Q: Which surface of the target, a DUF2116 family Zn-ribbon domain-containing protein from a Saprospiraceae bacterium, does this nanobody cover?

Target: METDKRNCKVCDETIHGRRDKQFCSDHCRATYYNNLNSDITTFMRRINYTIRKNRSILCRLNPNGKARVHRMRLVDSGLNFDYYTNVYKTRNGKTYYFCYDQGYLELEDDFFALVVKENYVG

Starting nanobody: QVQLQESGGGLVQAGGSLRLSCAASGSITDSDAMGWYRQAPGKQREFVAISLGSRTAYAGSVKGRFTISRDNAKNTVYLQMNSLEPEDTAVYYCNVEKGTTSYWGQGTQVTVSA

Predicted complex (target, then binder):
Amino acid sequence: METDKRNCKVCDETIHGRRDKQFCSDHCRATYYNNLNSDITTFMRRINYTIRKNRSILCRLNPNGKARVHRMRLVDSGLNFDYYTNVYKTRNGKTYYFCYDQGYLELEDDFFALVVKENYVG
Amino acid sequence: QVQLQESGGGLVQAGGSLRLSCAASGSITDSDAMGWYRQAPGKQREFVAISLGSRTAYAGSVKGRFTISRDNAKNTVYLQMNSLEPEDTAVYYCNVEKGTTSYWGQGTQVTVSA
């Protein structure tokens, strides 16, 4: 017994016609791709929000543009070390991580240097 | 505004122990970082220990010999220094970080003789 398992991805109604048809109508097809784009946009916004939150944390801990803080202060503030906008490596092998114009560099004893990039380029 | 007063410094022979205290004039909570730094003559001030909430961390040179503790009810942080070495000779400074504001004590001299 062959069952018709081809259901529309949007309305879940049975699809009739060609094997490559994935939607029961042009309306459902448009709805699917509009929802997919919305989901992607929402995901990107959540990533950017995380990086913006990181920037806010770094800015708060570095009001004068130059600071040294222990890692536990970054962790306690909620900094997400997995998300940043860019990385800058110096000629002597130091690695700066930036969340927009606010950055950090790991130092000895789990300290971080907090720095500000005056000329930011995305 | 927080004022910090260190005590407990002095002269001790190598291998000895000292306990430093730092009393704060204001309320200290688990959200405030409290710590100890030291500065030997001709050298830059260096990190010794820090306490934030239930967490502590130490400079590699003092790990296993020094213990930081705090009593928030007394607004006080302590540094228990065991197995002291002549290289530990320095002025020891108390530090409190409340938000973005850093407060420092006047320092207490620790001298470790051979």

A: It covers a largely helical patch, including target Met72, Arg73 and Asp76, along with His70 and Phe111 on strands and Pro63 and Asp109 in loops. CDR2, CDR3 and part of the framework make the contacts. Numbering is sequential along each chain, with no antibody scheme. All structures and binding effects here are computed predictions, not experimental measurements.

Q: What happens in the first step, binder Gly53 to Arg?

A: This CDR2 glycine has no consistent contact with the target. With arginine, predicted binding is much stronger. The new side chain lies against target Asp76 and forms a salt bridge, which probably explains the gain. The substitution enters the working design.

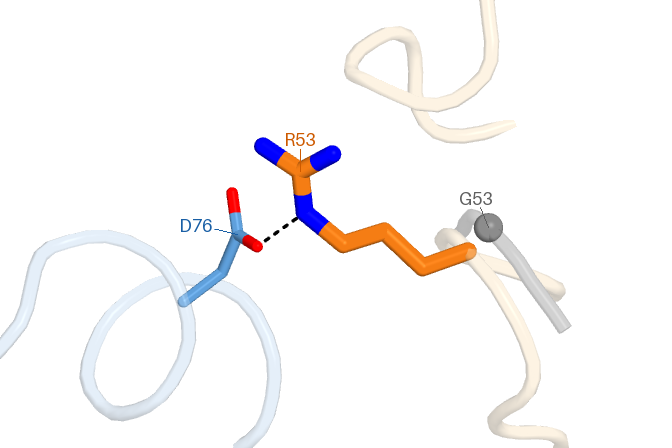
Gly53 to Arg beside target Asp76, with the old residue gray, the new one orange and target residues blue. The close-ups each come from a single predicted structure, whose polar contacts are dashed; some don't hold up in repeat predictions, and the text doesn't count them.

Q: What about Ile50 to Val together with Leu52 to Ile?

A: In CDR2, Ile50 rests on target His70 and Met72, and Leu52 on target Met72, Arg73 and Asp76. The pair is predicted to be highly deleterious and is dropped. No reliable pose emerges. Both substitutions keep the hydrophobic character, so exact shape may matter, though neither can be blamed individually.

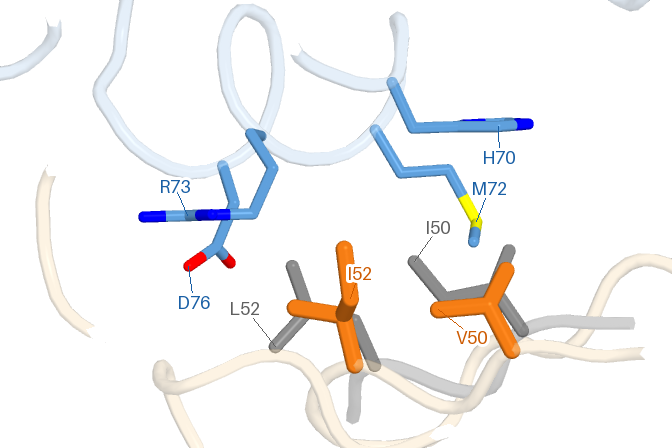
Ile50 to Val and Leu52 to Ile, with target His70, Met72, Arg73 and Asp76.

Q: And Ala57 to Leu?

A: Ala57, also in CDR2, just grazes target His70 and Met72. Predicted affinity decreases sharply, so alanine stays. The variant cannot be placed with confidence, which leaves crowding by the larger side chain as only a guess.

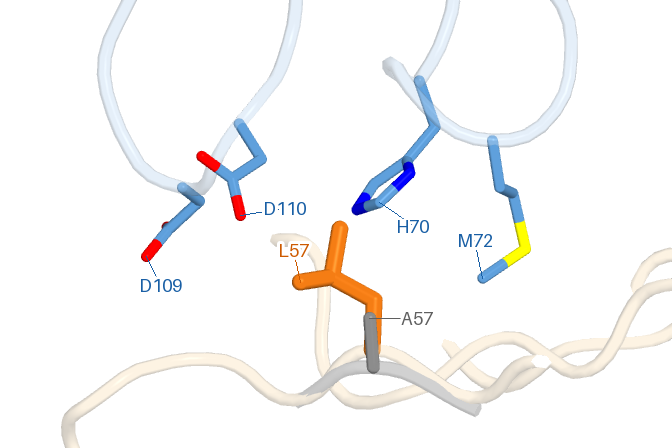
Ala57 to Leu, overlaid on the earlier pose, near target His70, Met72, Asp109 and Asp110.

Q: How does Thr100 to Arg fare?

A: This CDR3 threonine lightly brushes target Arg60. The substitution is predicted to be very damaging and is discarded. The arginine contacts target Arg60 and Pro63, and bringing two positive charges together plausibly costs more than the packing returns.

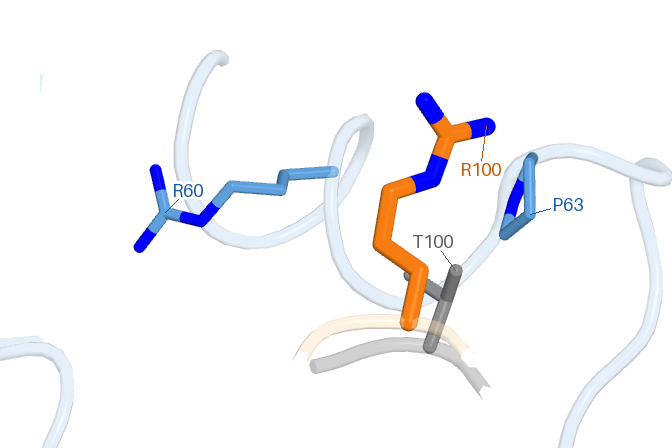
Thr100 to Arg, with target Arg60 and Pro63.

Q: What does Arg55 to Tyr do?

A: Arg55 in CDR2 makes marginal contact with target Met72, Val75 and Asp76. Tyrosine is predicted to destabilize the complex greatly, so arginine remains. There is no dependable pose to interpret, but losing a positive charge near target Asp76 may contribute.

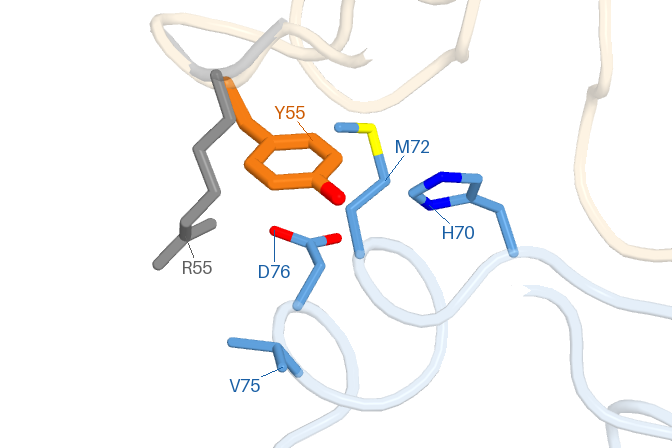
Arg55 to Tyr, overlaid on the earlier pose, near target His70, Met72, Val75 and Asp76.

Q: What about Gly99 to Glu with Thr100 to Val?

A: In CDR3, Gly99 makes a backbone hydrogen bond to target Arg73, while Thr100 skims target Arg60. Predicted affinity increases, and both substitutions join the working design. Glu99 meets target Arg60 and Leu61, forming a salt bridge with the arginine, and Val100 also rests on that leucine. Binder Ser31 and Glu97 gain backbone hydrogen bonds to target Arg73, although Glu97 stops packing against it. Charge pairing and hydrophobic contact could both help, and this step does not separate them.

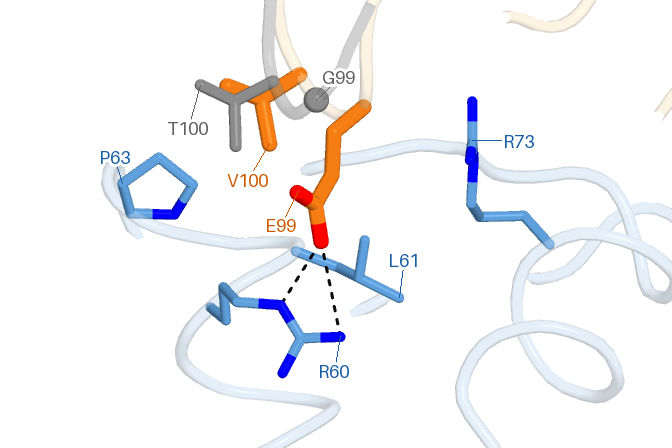
Gly99 to Glu and Thr100 to Val, with target Arg60, Leu61, Pro63 and Arg73.

Q: And Ile50 to Leu?

A: Ile50 sits against target His70 and Met72. The substitution is predicted to be neutral, and isoleucine stays. Leucine reaches the same residues, apparently covering them about equally well.

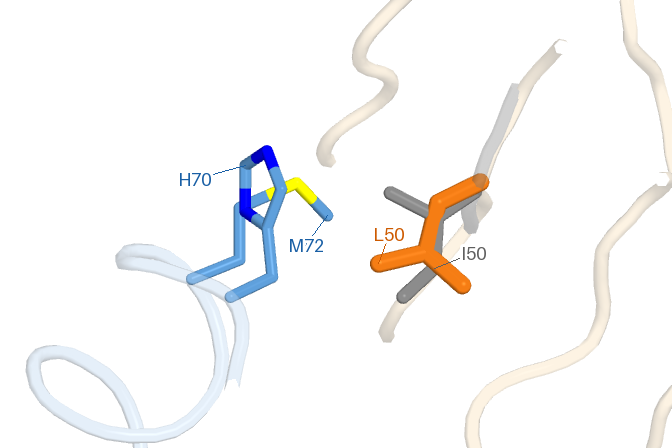
Ile50 to Leu, with target His70 and Met72.

Q: What follows from Val100 to Phe?

A: Val100 leans on target Leu61. Predicted binding is much weaker, so valine is retained. The ring lies against target Arg60 instead, and binder Glu99 also loses target Leu61. Binder Ser31 and Glu97 lose their backbone hydrogen bonds to target Arg73, while Glu99 gains one and Glu97 regains its packing there. The bulky ring seems to shift the loop.

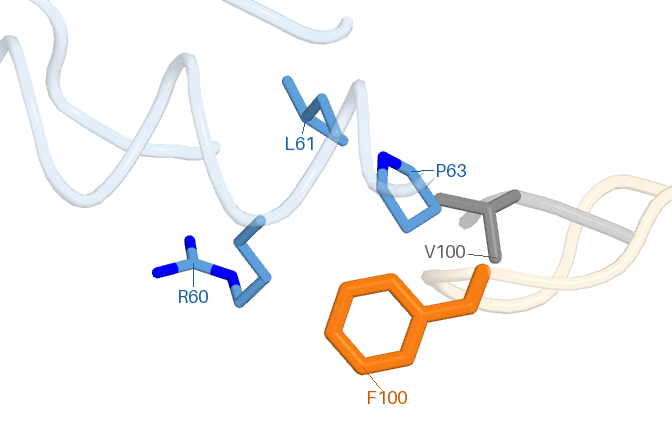
Val100 to Phe, with target Arg60, Leu61 and Pro63.

Q: How about Ser51 to Met?

A: Ser51 in CDR2 hardly reaches target Met72. Methionine is predicted to be tolerated, with no clear gain, and is not adopted. Its contact is just as faint, suggesting that this side chain contributes little to the interface.

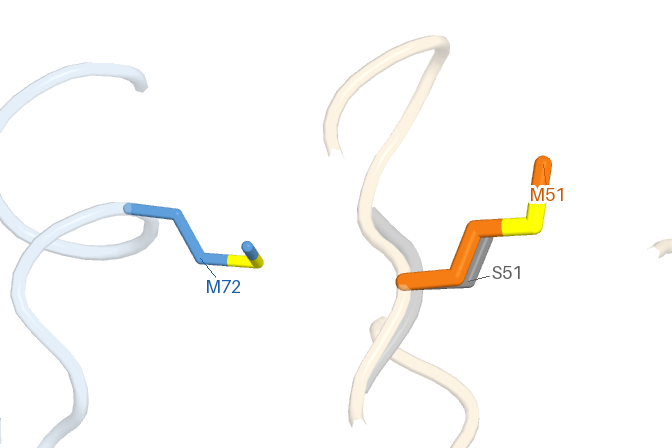
Ser51 to Met, with target Met72.

Q: And Ser51 to Arg combined with Ala59 to Ser?

A: These CDR2 residues only graze target Met72 and Asp109, respectively. Predicted affinity decreases, and neither substitution is kept. The new residues make the same faint contacts, which do not explain the result. Elsewhere, binder Ser31 and Glu97 lose their backbone hydrogen bonds to target Arg73, and binder Glu99 gains one but loses packing against target Arg60. The effect may therefore be indirect.

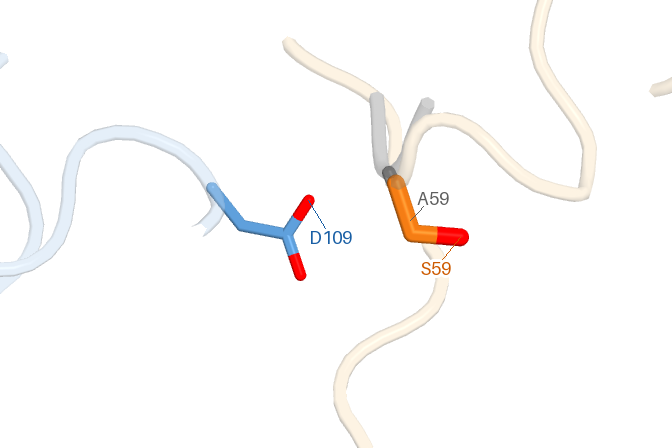
Ala59 to Ser, with target Asp109.

Q: What happens with Leu52 to Tyr?

A: Leu52 lies across target Met72, Arg73 and Asp76. The substitution is predicted to be strongly deleterious, so leucine stays. Tyrosine keeps those contacts and adds a hydrogen bond to target Asp76, but binder Ser31, Glu97 and Glu99 change contacts as in the previous step. Accommodating the ring probably disturbs more than the added bond repays.

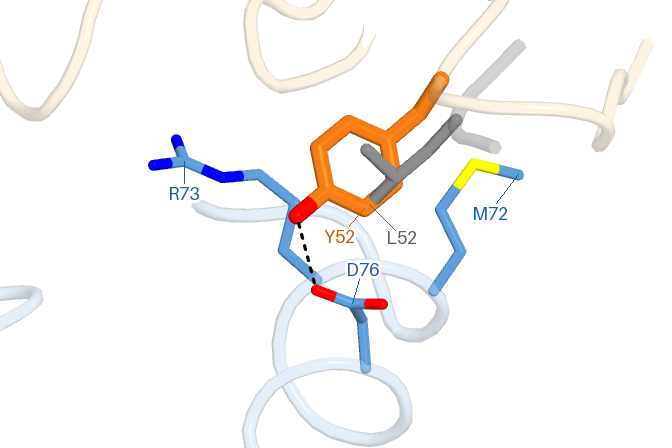
Leu52 to Tyr, with target Met72, Arg73 and Asp76.

Q: What about Ala33 to Asp with Ala59 to Arg?

A: Ala33 in CDR1 brushes target Arg73, and Ala59 brushes target Asp109. Together the substitutions are predicted to destabilize the complex severely, and both are dropped. Each forms a salt bridge with its target neighbor. However, binder Glu97 loses its salt bridge and backbone hydrogen bond to target Arg73, and binder Glu99 loses packing against target Arg60. The new aspartate may compete with Glu97, though its effect is not isolated.

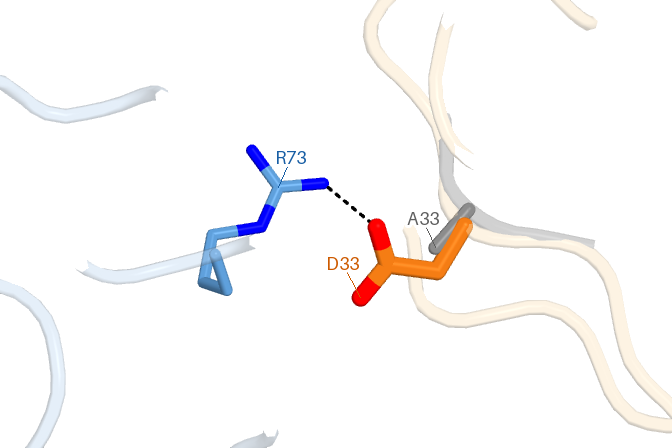
Ala33 to Asp, with target Arg73.

Q: And Asp32 to Leu with Arg53 to Tyr?

A: Asp32 in CDR1 scarcely contacts target Arg73, while Arg53 holds its salt bridge with target Asp76. Predicted binding is far weaker, leaving the working design unchanged. No trustworthy pose results. Losing that bridge is a likely cause, but the leucine could also contribute.

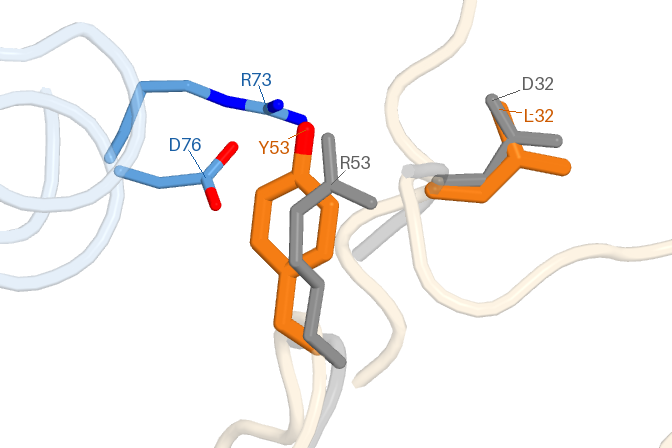
Asp32 to Leu and Arg53 to Tyr, overlaid on the earlier pose, near target Arg73 and Asp76.

Q: What does Ala33 to Ile do?

A: The alanine offers only its slight contact with target Arg73. Isoleucine is predicted to be beneficial and is carried forward. It packs against target Met72 and Arg73. Binder Lys98 gains a backbone hydrogen bond to that arginine, while binder Leu52 no longer rests on it. The larger hydrophobic side chain likely fills space that alanine leaves open.

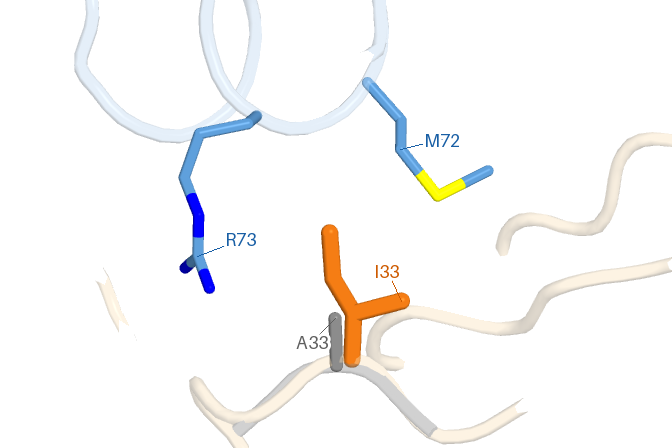
Ala33 to Ile, with target Met72 and Arg73.

Q: How does Ile50 to Leu fare with Ile33 in place?

A: Ile50 still contacts target His70 and Met72. Predicted affinity is again essentially unchanged, and isoleucine remains. Leucine preserves both contacts, so the two isomers appear interchangeable here.

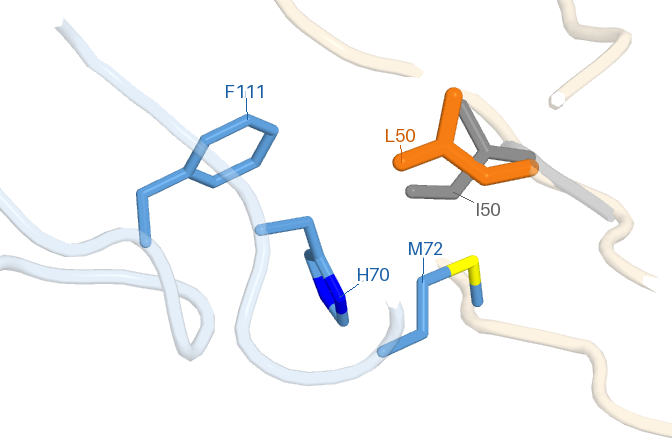
Ile50 to Leu, with target His70, Met72 and Phe111.

Q: And Ala57 to Tyr?

A: In the working design, Ala57 now sits against target His70. Tyrosine is predicted to be highly damaging and is rejected. It reaches target His70, Asp109 and Asp110, but binder Ile33 and Arg55 lose their packing against target Met72, and Arg55 loses a salt bridge with target Asp76. Taken with the leucine result at position 57, this suggests that bulk here pushes neighboring contacts apart.

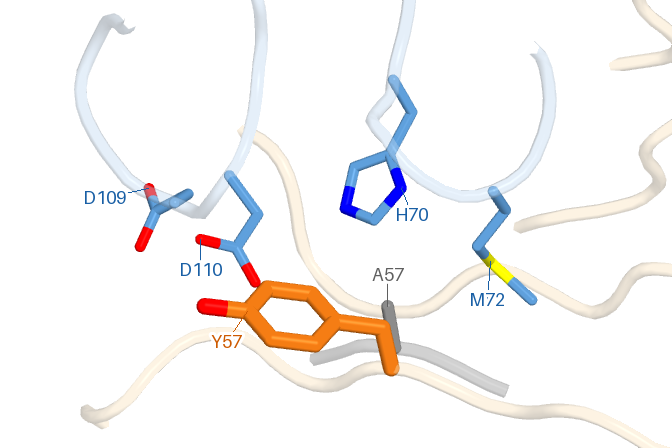
Ala57 to Tyr, with target His70, Met72, Asp109 and Asp110.

Q: Which design comes out best overall?

A: It carries Ala33 to Ile, Gly53 to Arg, Gly99 to Glu and Thr100 to Val. Its predicted binding is much stronger than the starting nanobody's, and its interface is modelled with confidence.

Final nanobody: QVQLQESGGGLVQAGGSLRLSCAASGSITDSDIMGWYRQAPGKQREFVAISLRSRTAYAGSVKGRFTISRDNAKNTVYLQMNSLEPEDTAVYYCNVEKEVTSYWGQGTQVTVSA

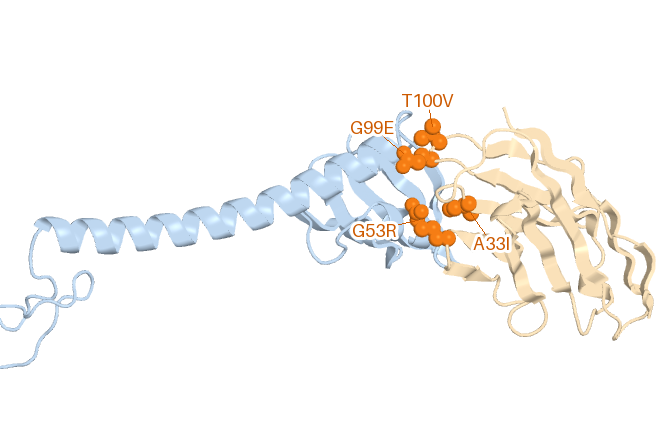
The whole final complex, with the target pale blue, the binder pale orange and side chains that differ from the start as orange spheres.

Q: What does this target want from a binder?

A: The predictions favor an aliphatic center over target His70, Met72 and Arg73, built from binder Ile33, Ile or Leu at 50, and Leu52, with small Ala57 alongside. Framework Phe47 covers target Asp109 and Phe111.

Around that center they favor complementary charges, with binder Arg53 and Arg55 facing target Asp76, and binder Glu99 facing target Arg60. That glutamate comes with compact Val100, which covers target Leu61 and Pro63. Backbone hydrogen bonds link binder Ser31, Glu97 and Lys98 to target Arg73.

The predictions disfavor bulk at binder position 57, positive charge at 100, and the aromatic replacements at 52, 55 and 100. They also argue against adding a salt bridge or hydrogen bond at the expense of existing contacts around target Arg73.